The target was a Streptomyces protein of the HIT (histidine triad) family. Its binding site combined aliphatic side chains on β-strands with loops bearing histidines and further nonpolar groups.

Target sequence: MVRSWPDSLAIAPLTAVTAGHTLVIPRIHVADVGVDPAVSAATMRRAAELASEIGSCNIITSRGELATQSVFHLHLHVLPRRPQDGLALPWSSGSGEWMLREKVAGASDIAMPAAFQVLPMG

The starting design was a helical minibinder of 87 residues: SSIYDLVEKFFERASNNGFSSEESQREAVEKLAESPESKEEALRVFIEIAAALEELLEEEEEEEEDSSFTEEQYDNFLALAYQYLLQ

Predicted starting complex, target first:
């Protein structure tokens, strides 16, 4: 367990997406961020406390199977970011720019890997 | 039958032996992960067990009984369960 609060827990996942990946989870059961905004706000406050200790990070949560949610209890991914950490975001055509810049510098006959695709979160 | 049986067994263990050791906590979490047919069912069973354990903590605090089950052990159980469920 990474940290504990009266309303929430912070834990390390079994398989981290980025180094220092943390899950912030409310003690009250709600399926996702849309079910009870007051619970979501309290959970986000705790995620923000962790983020204040991190230089660059994303906080990501998913609602529903189309957003890749597979376990229906609210959890916030706190993802520390570093250069070339391999994590693409949905609005980042710049993720392709990172990959394209790297590929052009070391050009080869190999087709672009599927790793240029946006990765599902949560 | 199967989910309610697991909850009943958790109560019996909490009453008799408590969750004082990491081994007992791990065994309980592993049973949650193995018994239900789906992650949704596992989550429901876990929520019921967590609620029951929270009630046990409140009863012991009010009676000032020095039992083998503490807030730290409850939090460790929650952390372990979510770590397995959210993988």
């Amino acid at each position: 367990m990474v940290r504990s609060w009266p309303d929430s827990l912070a834990i390390a996942p079994l398989t981290a997406v980025t180094a220092g990946h943390t899950l912030v989870i409310p003690r009250i059961h709600v399926a996702d961020v849309g079910v009870d905004p007051a619970v979501s706000a309290a959970t986000m406050r705790r995620a923000a406390e962790l983020a204040s200790e991190i230089g660059s990070c994303n906080i990501i949560t998913s609602r529903g199977e189309l957003a890749t949610q597979s376990v229906f209890h609210l959890h916030l991914h706190v993802l520390p970011r570093r250069p070339q950490d391999g994590l693409a975001l949905p609005w980042s055509s710049g993720s392709g720019e990172w990959m394209l810049r790297e590929k052009v510098a070391g050009a080869s006959d190999i087709a672009m890997p599927a790793a240029f695709q946006v990765l599902p979160m949560g | 039958s199967s989910i309610y049986d697991l909850v009943e067994k958790f109560f019996e263990r909490a009453s008799n032996n408590g969750f004082s050791s990491e081994e007992s906590q791990r065994e309980a979490v592993e049973k949650l992960a193995e018994s239900p047919e789906s992650k949704e069912e596992a989550l429901r069973v876990f929520i019921e067990i967590a609620a029951a354990l929270e009630e046990l903590l409140e009863e012991e605090e009010e009676e000032e009984e020095d039992s083998s089950f503490t807030e730290e052990q409850y939090d460790n159980f929650l952390a372990l369960a979510y770590q397995y469920l959210l993988q």

All structures and binding effects described here came from computation, and none was measured.

At the start, the binder's helix 4 supplied most of the interface, from Asp75 beside target Arg27 to Leu86 beside target Leu23. Helix 3 added Leu43 and Ile47 near target His29. Each candidate was built on the running best, initially this design.

## Candidate 1: L43Y

The modelled interface after L43Y was plausibly far less stable, and the change was dropped. Binder Leu43 had rested against target His29, Phe72 and His73. Tyrosine hydrogen-bonded to both histidines but lost Phe72, suggesting that new polar bonds could not replace a good nonpolar fit.

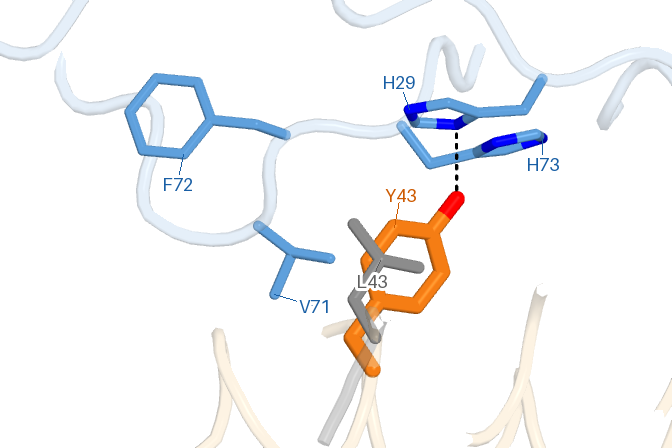
L43Y, with the old side chain gray, the new one orange, and target His29, Val71, Phe72 and His73 blue. Dashes in these pictures mark polar contacts in a single prediction; the text follows the consensus of the predictions, so the two can differ.

## Candidate 2: L86F

Relative to the running best, L86F gave a roughly equivalent predicted binder and was not kept. On helix 4, phenylalanine met the same target residues as leucine: Leu23, Ile25, Val71 and His75. Elsewhere, binder Leu43 lost touch with target His29. The patch apparently accepted a larger hydrophobic group without rewarding it.

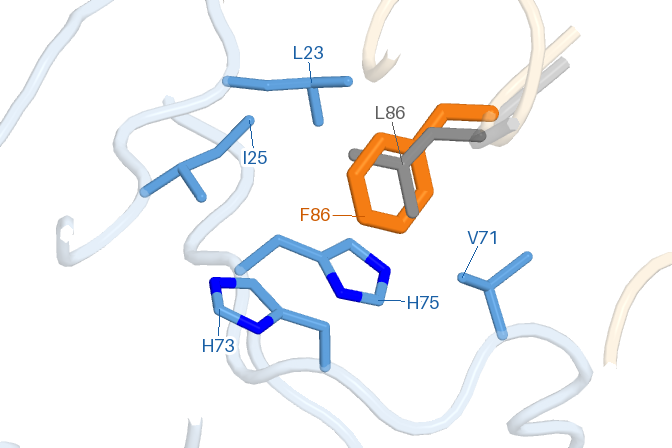
L86F beside target Leu23, Ile25, Val71, His73 and His75.

## Candidate 3: Y82L

When Y82L was introduced, predicted binding was greatly weakened, so tyrosine stayed. Binder Tyr82, on helix 4, had lain against target Ile25 and His73 and hydrogen-bonded to the latter. The variant could not be placed reliably on the target. Leucine lacks both the ring and the hydroxyl, and either loss may have mattered.

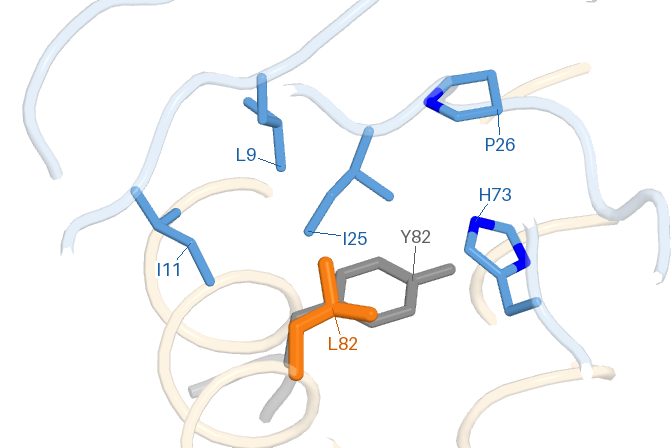
Y82L with target Leu9, Ile11, Ile25, Pro26 and His73.

## Candidate 4: L32I

After L32I, the computed interface was plausibly more stable, and this candidate became the running best. Neither side chain at this helix 2 position made lasting contact with the target, and binder Leu43 lost its contact with target His29. The contacts did not explain the gain, though β-branched isoleucine may have adjusted the binder's own packing.

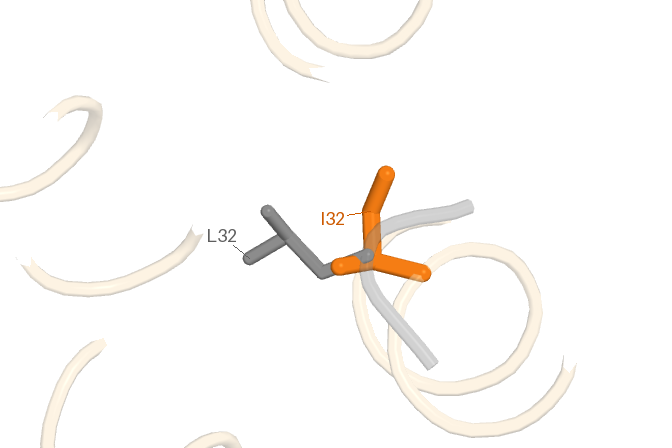
L32I, with no target residue near enough to draw.

## Candidate 5: F11A

Relative to the running best, F11A made a better predicted binder and was carried forward with L32I. This helix 1 position had no steady hold on the target before or after. Any benefit of trading a large ring for a helix-favoring alanine was therefore presumably indirect.

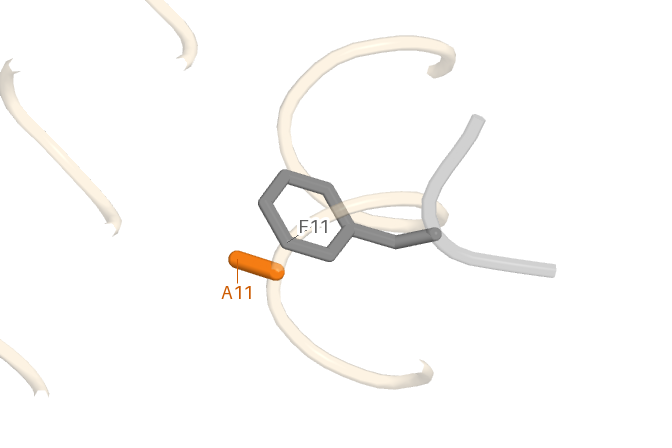
F11A, with the old binder laid onto the new pose and no target residue close enough to show.

## Candidate 6: K39E

Introducing K39E sharply weakened predicted binding, and lysine was retained. In the running best, Lys39 on helix 3 leaned on target Val71, whereas the variant had no dependable bound arrangement. Glutamate shortens the hydrocarbon stretch available to the valine and also reverses the charge, so either effect could have been responsible.

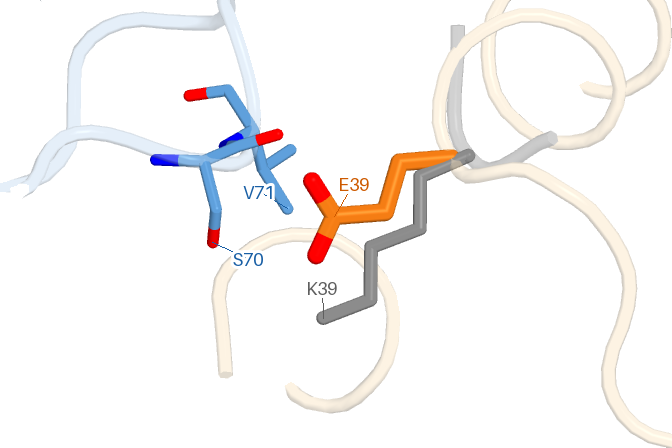
The K39E variant laid onto the earlier design's pose, beside target Ser70 and Val71.

## Candidate 7: E54R

The modelled interface after E54R was plausibly as stable as before, and the running best stood. Neither glutamate nor arginine at this helix 3 position engaged the target consistently, which may be why this charge reversal was tolerated.

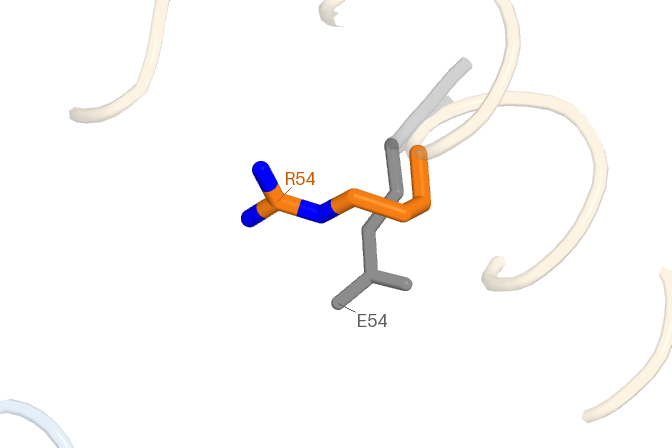
E54R, with no target residue within drawing range.

## Candidate 8: S20T

Compared with the running best, S20T produced a poorer predicted binder and was set aside. This loop residue had no steady target partner in either form, but binder Lys39 lost its contact with target Val71. The added methyl group may have disturbed the loop in a way that reached the interface.

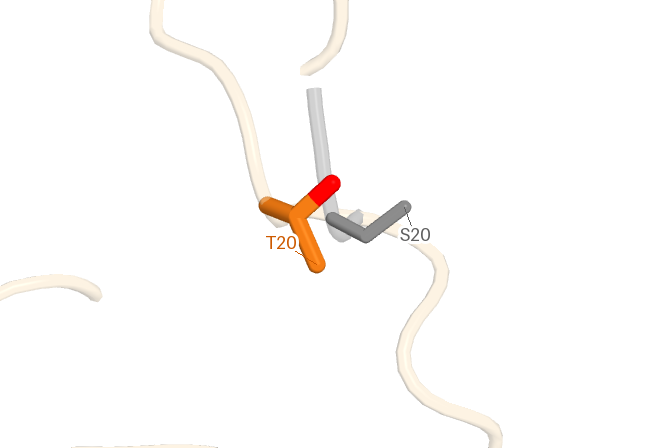
S20T, with no target residue close enough to appear.

## Candidate 9: L43V/E54R/L78F

When L43V/E54R/L78F was introduced, predicted binding fell steeply, and the set was rejected. Binder Leu43 had touched target Phe72 and His73, binder Leu78 on helix 4 had touched target Leu9, and binder Glu54 had no regular partner. The variant's placement was too uncertain to reveal new contacts. Since E54R alone had been neutral, suspicion fell on the two leucine changes, without separating them.

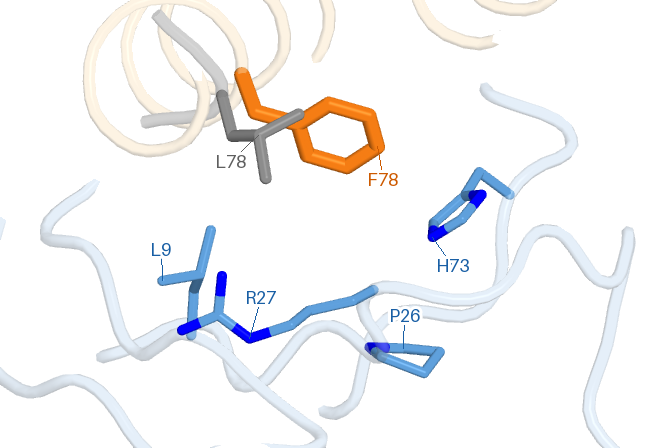
L78F with target Leu9, Pro26, Arg27 and His73.

## Candidate 10: L43V/A79L/L86F

The computed interface after L43V/A79L/L86F was plausibly much less stable, and nothing was kept. Binder Val43 only grazed target His29, Val71, Phe72 and His73. On helix 4, Leu79 kept alanine's contact with target Met1 and added Ile11, while Phe86 retained leucine's partners. Binder Tyr82 also gained target Leu9. Looser packing at position 43 may have outweighed these additions, although the changes were not isolated here.

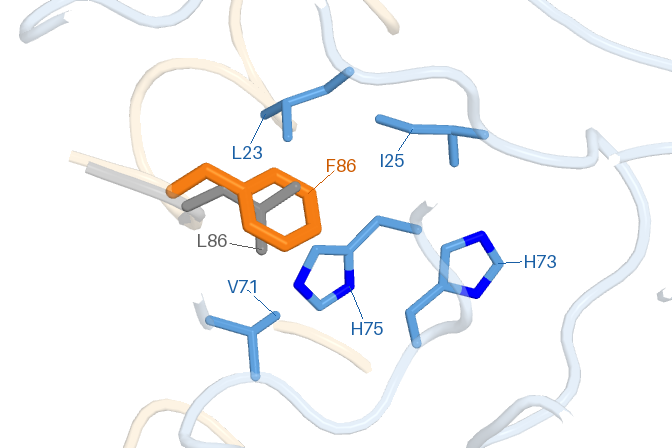
L86F among target Leu23, Ile25, Val71, His73 and His75.

## Candidate 11: E40N/E54R/N76R

Relative to the running best, E40N/E54R/N76R made a better predicted binder, and all three changes were carried forward. Binder Glu40, on helix 3, had made no lasting target contact. Asn40 hydrogen-bonded to the backbone of target Ser70 and Phe72 and nestled against Phe72. Binder positions 54 and 76, the latter on helix 4, had no steady partners before or after.

A neutral amide can both donate and accept hydrogen bonds, which suits exposed loop backbone. That made Asn40 an attractive explanation, but E40N was never tested alone.

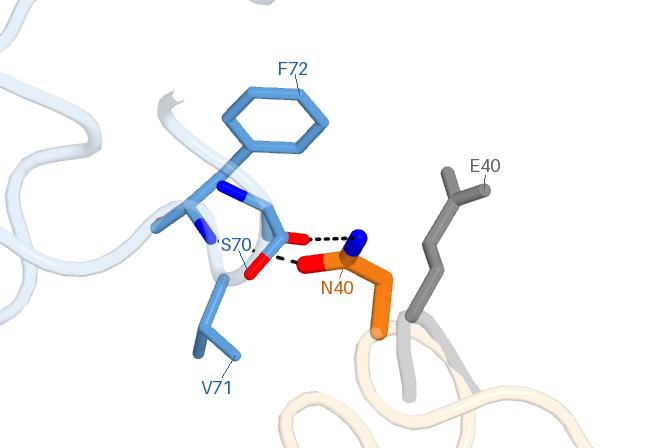
E40N beside target Ser70, Val71 and Phe72.

## Candidate 12: L43V

When L43V alone was introduced into the running best, predicted binding was weakened, so leucine remained. Binder Leu43 had sat against target Phe72 and His73, whereas valine merely brushed these and target His29 and Val71. One carbon shorter, it probably lacked the reach. Together with L43Y, this suggested a site that was particular about size and shape.

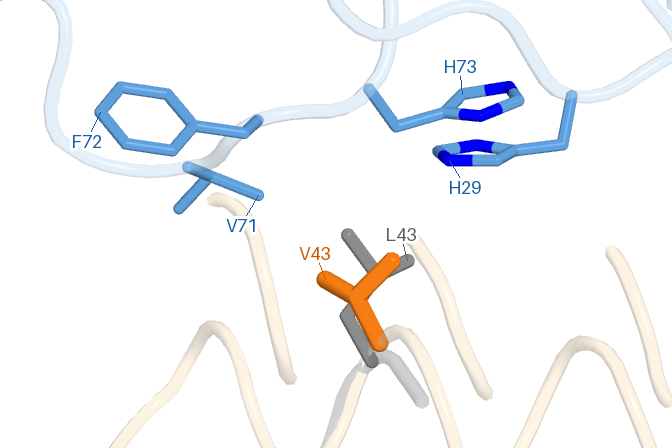
L43V with target His29, Val71, Phe72 and His73.

## Candidate 13: Y74L

After Y74L, the modelled interface was plausibly less stable, and the change was discarded. Binder Tyr74, on helix 4, had only skimmed target Arg27, and leucine made no steady contact. Binder Asp75 gained target Leu9, while binder Tyr84 lost target Leu14. The ring may thus have helped to seat the helix despite its marginal contact.

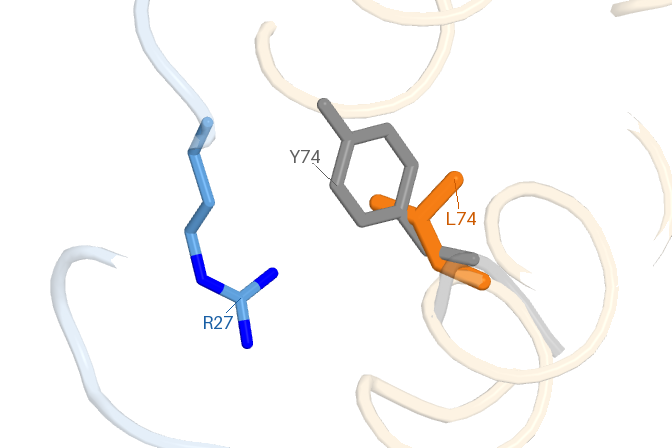
Y74L beside target Arg27.

## Candidate 14: R13E/L78F/Y84E

Against the running best, R13E/L78F/Y84E yielded a poorer predicted binder and was not adopted. Position 13, on helix 1, engaged the target in neither form. Binder Phe78 kept target Leu9 and added Ile25 and Arg27, and binder Asp75 also gained target Leu9. However, binder Glu84 scarcely reached target Leu14, against which tyrosine had rested. A carboxylate is a poor partner for leucine, but the loss could not be assigned to any one change.

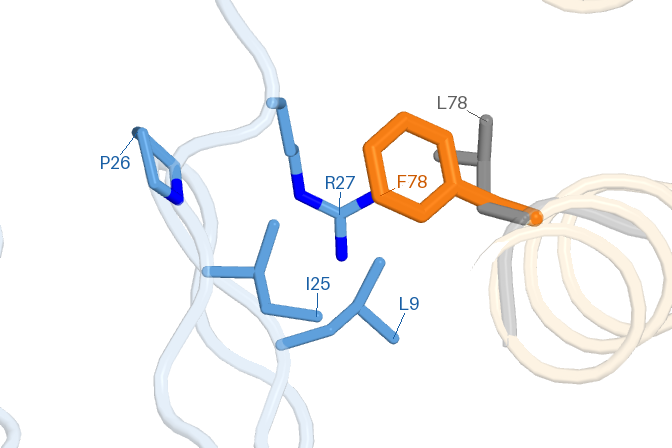
L78F with target Leu9, Ile25, Pro26 and Arg27.

## Candidate 15: R44E

Introducing R44E left predicted binding essentially unchanged, and arginine stayed. Although next to binder Leu43 on helix 3, position 44 made no persistent target contact with either charge, which probably explained the indifference.

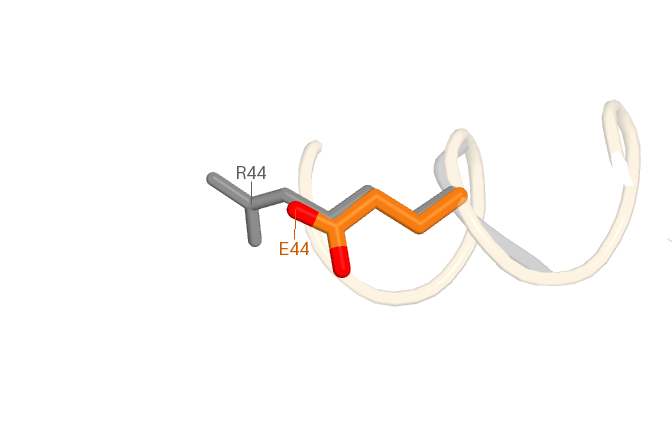
R44E, with no target residue near enough to show.

## Candidate 16: N40F/I47F/Y82W

The computed interface after N40F/I47F/Y82W was plausibly less stable, and the running best was retained. Binder Phe40 lost asparagine's hold on target Ser70 and Phe72. Binder Phe47 kept target His29 and added His73. Binder Trp82 still lay against target Ile25 and His73, but without tyrosine's hydrogen bond. Although binder Lys39 gained a hydrogen bond to target Ser70, the bonds lost at positions 40 and 82 were a reasonable, unproven explanation.

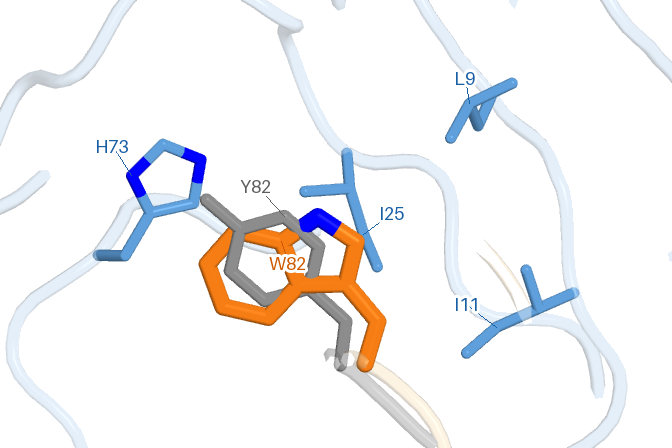
Y82W with target Leu9, Ile11, Ile25 and His73.

## The overall best

Candidate 11, carrying F11A/L32I/E40N/E54R/N76R, was the best design. It was predicted to bind far better than the start, and its interface was modelled with confidence.

Final sequence: SSIYDLVEKFAERASNNGFSSEESQREAVEKIAESPESKNEALRVFIEIAAALRELLEEEEEEEEDSSFTEEQYDRFLALAYQYLLQ

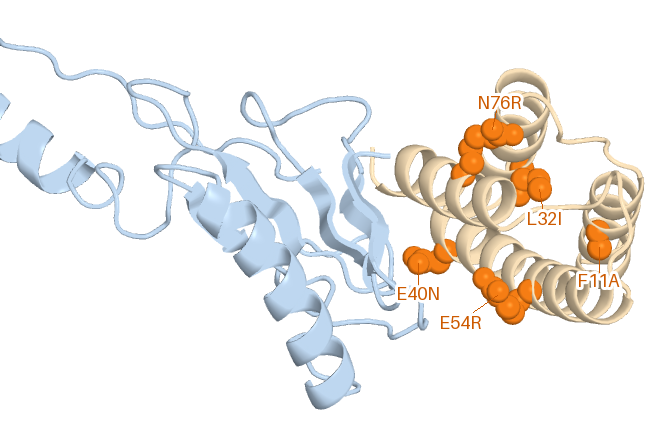
The whole final complex, with the target pale blue, the binder pale orange, and side chains that differ from the start as orange spheres.

## What this target wanted

On helix 4, the predictions favored nonpolar packing supported by well-placed polar groups. Binder Tyr82 offered a ring to target Ile25 and a hydrogen bond to His73. Binder Leu78, Ala79 and Tyr84 covered target Leu9, Met1 and Leu14, respectively, and position 86 accepted leucine or phenylalanine. Binder Asp75 formed a salt bridge with target Arg27 and a hydrogen bond with Ser4, while binder Gln83 bonded to the backbone of target Ala12, though neither position was varied.

On helix 3, the favored pattern faced the target loop from Ser70 to His73: lysine at binder position 39, a small amide at 40 and leucine at 43. Binder Ile47 met target His29. Away from the interface, the predictions also preferred alanine at 11, serine at 20 and isoleucine at 32.

The predictions disfavored valine or tyrosine at binder position 43, glutamate at 39, and leucine in place of Tyr74 or Tyr82. Larger side chains at 47, 78, 79 and 82, phenylalanine at 40 and glutamate at 84 appeared only in losing combinations, so the case for avoiding them was less certain.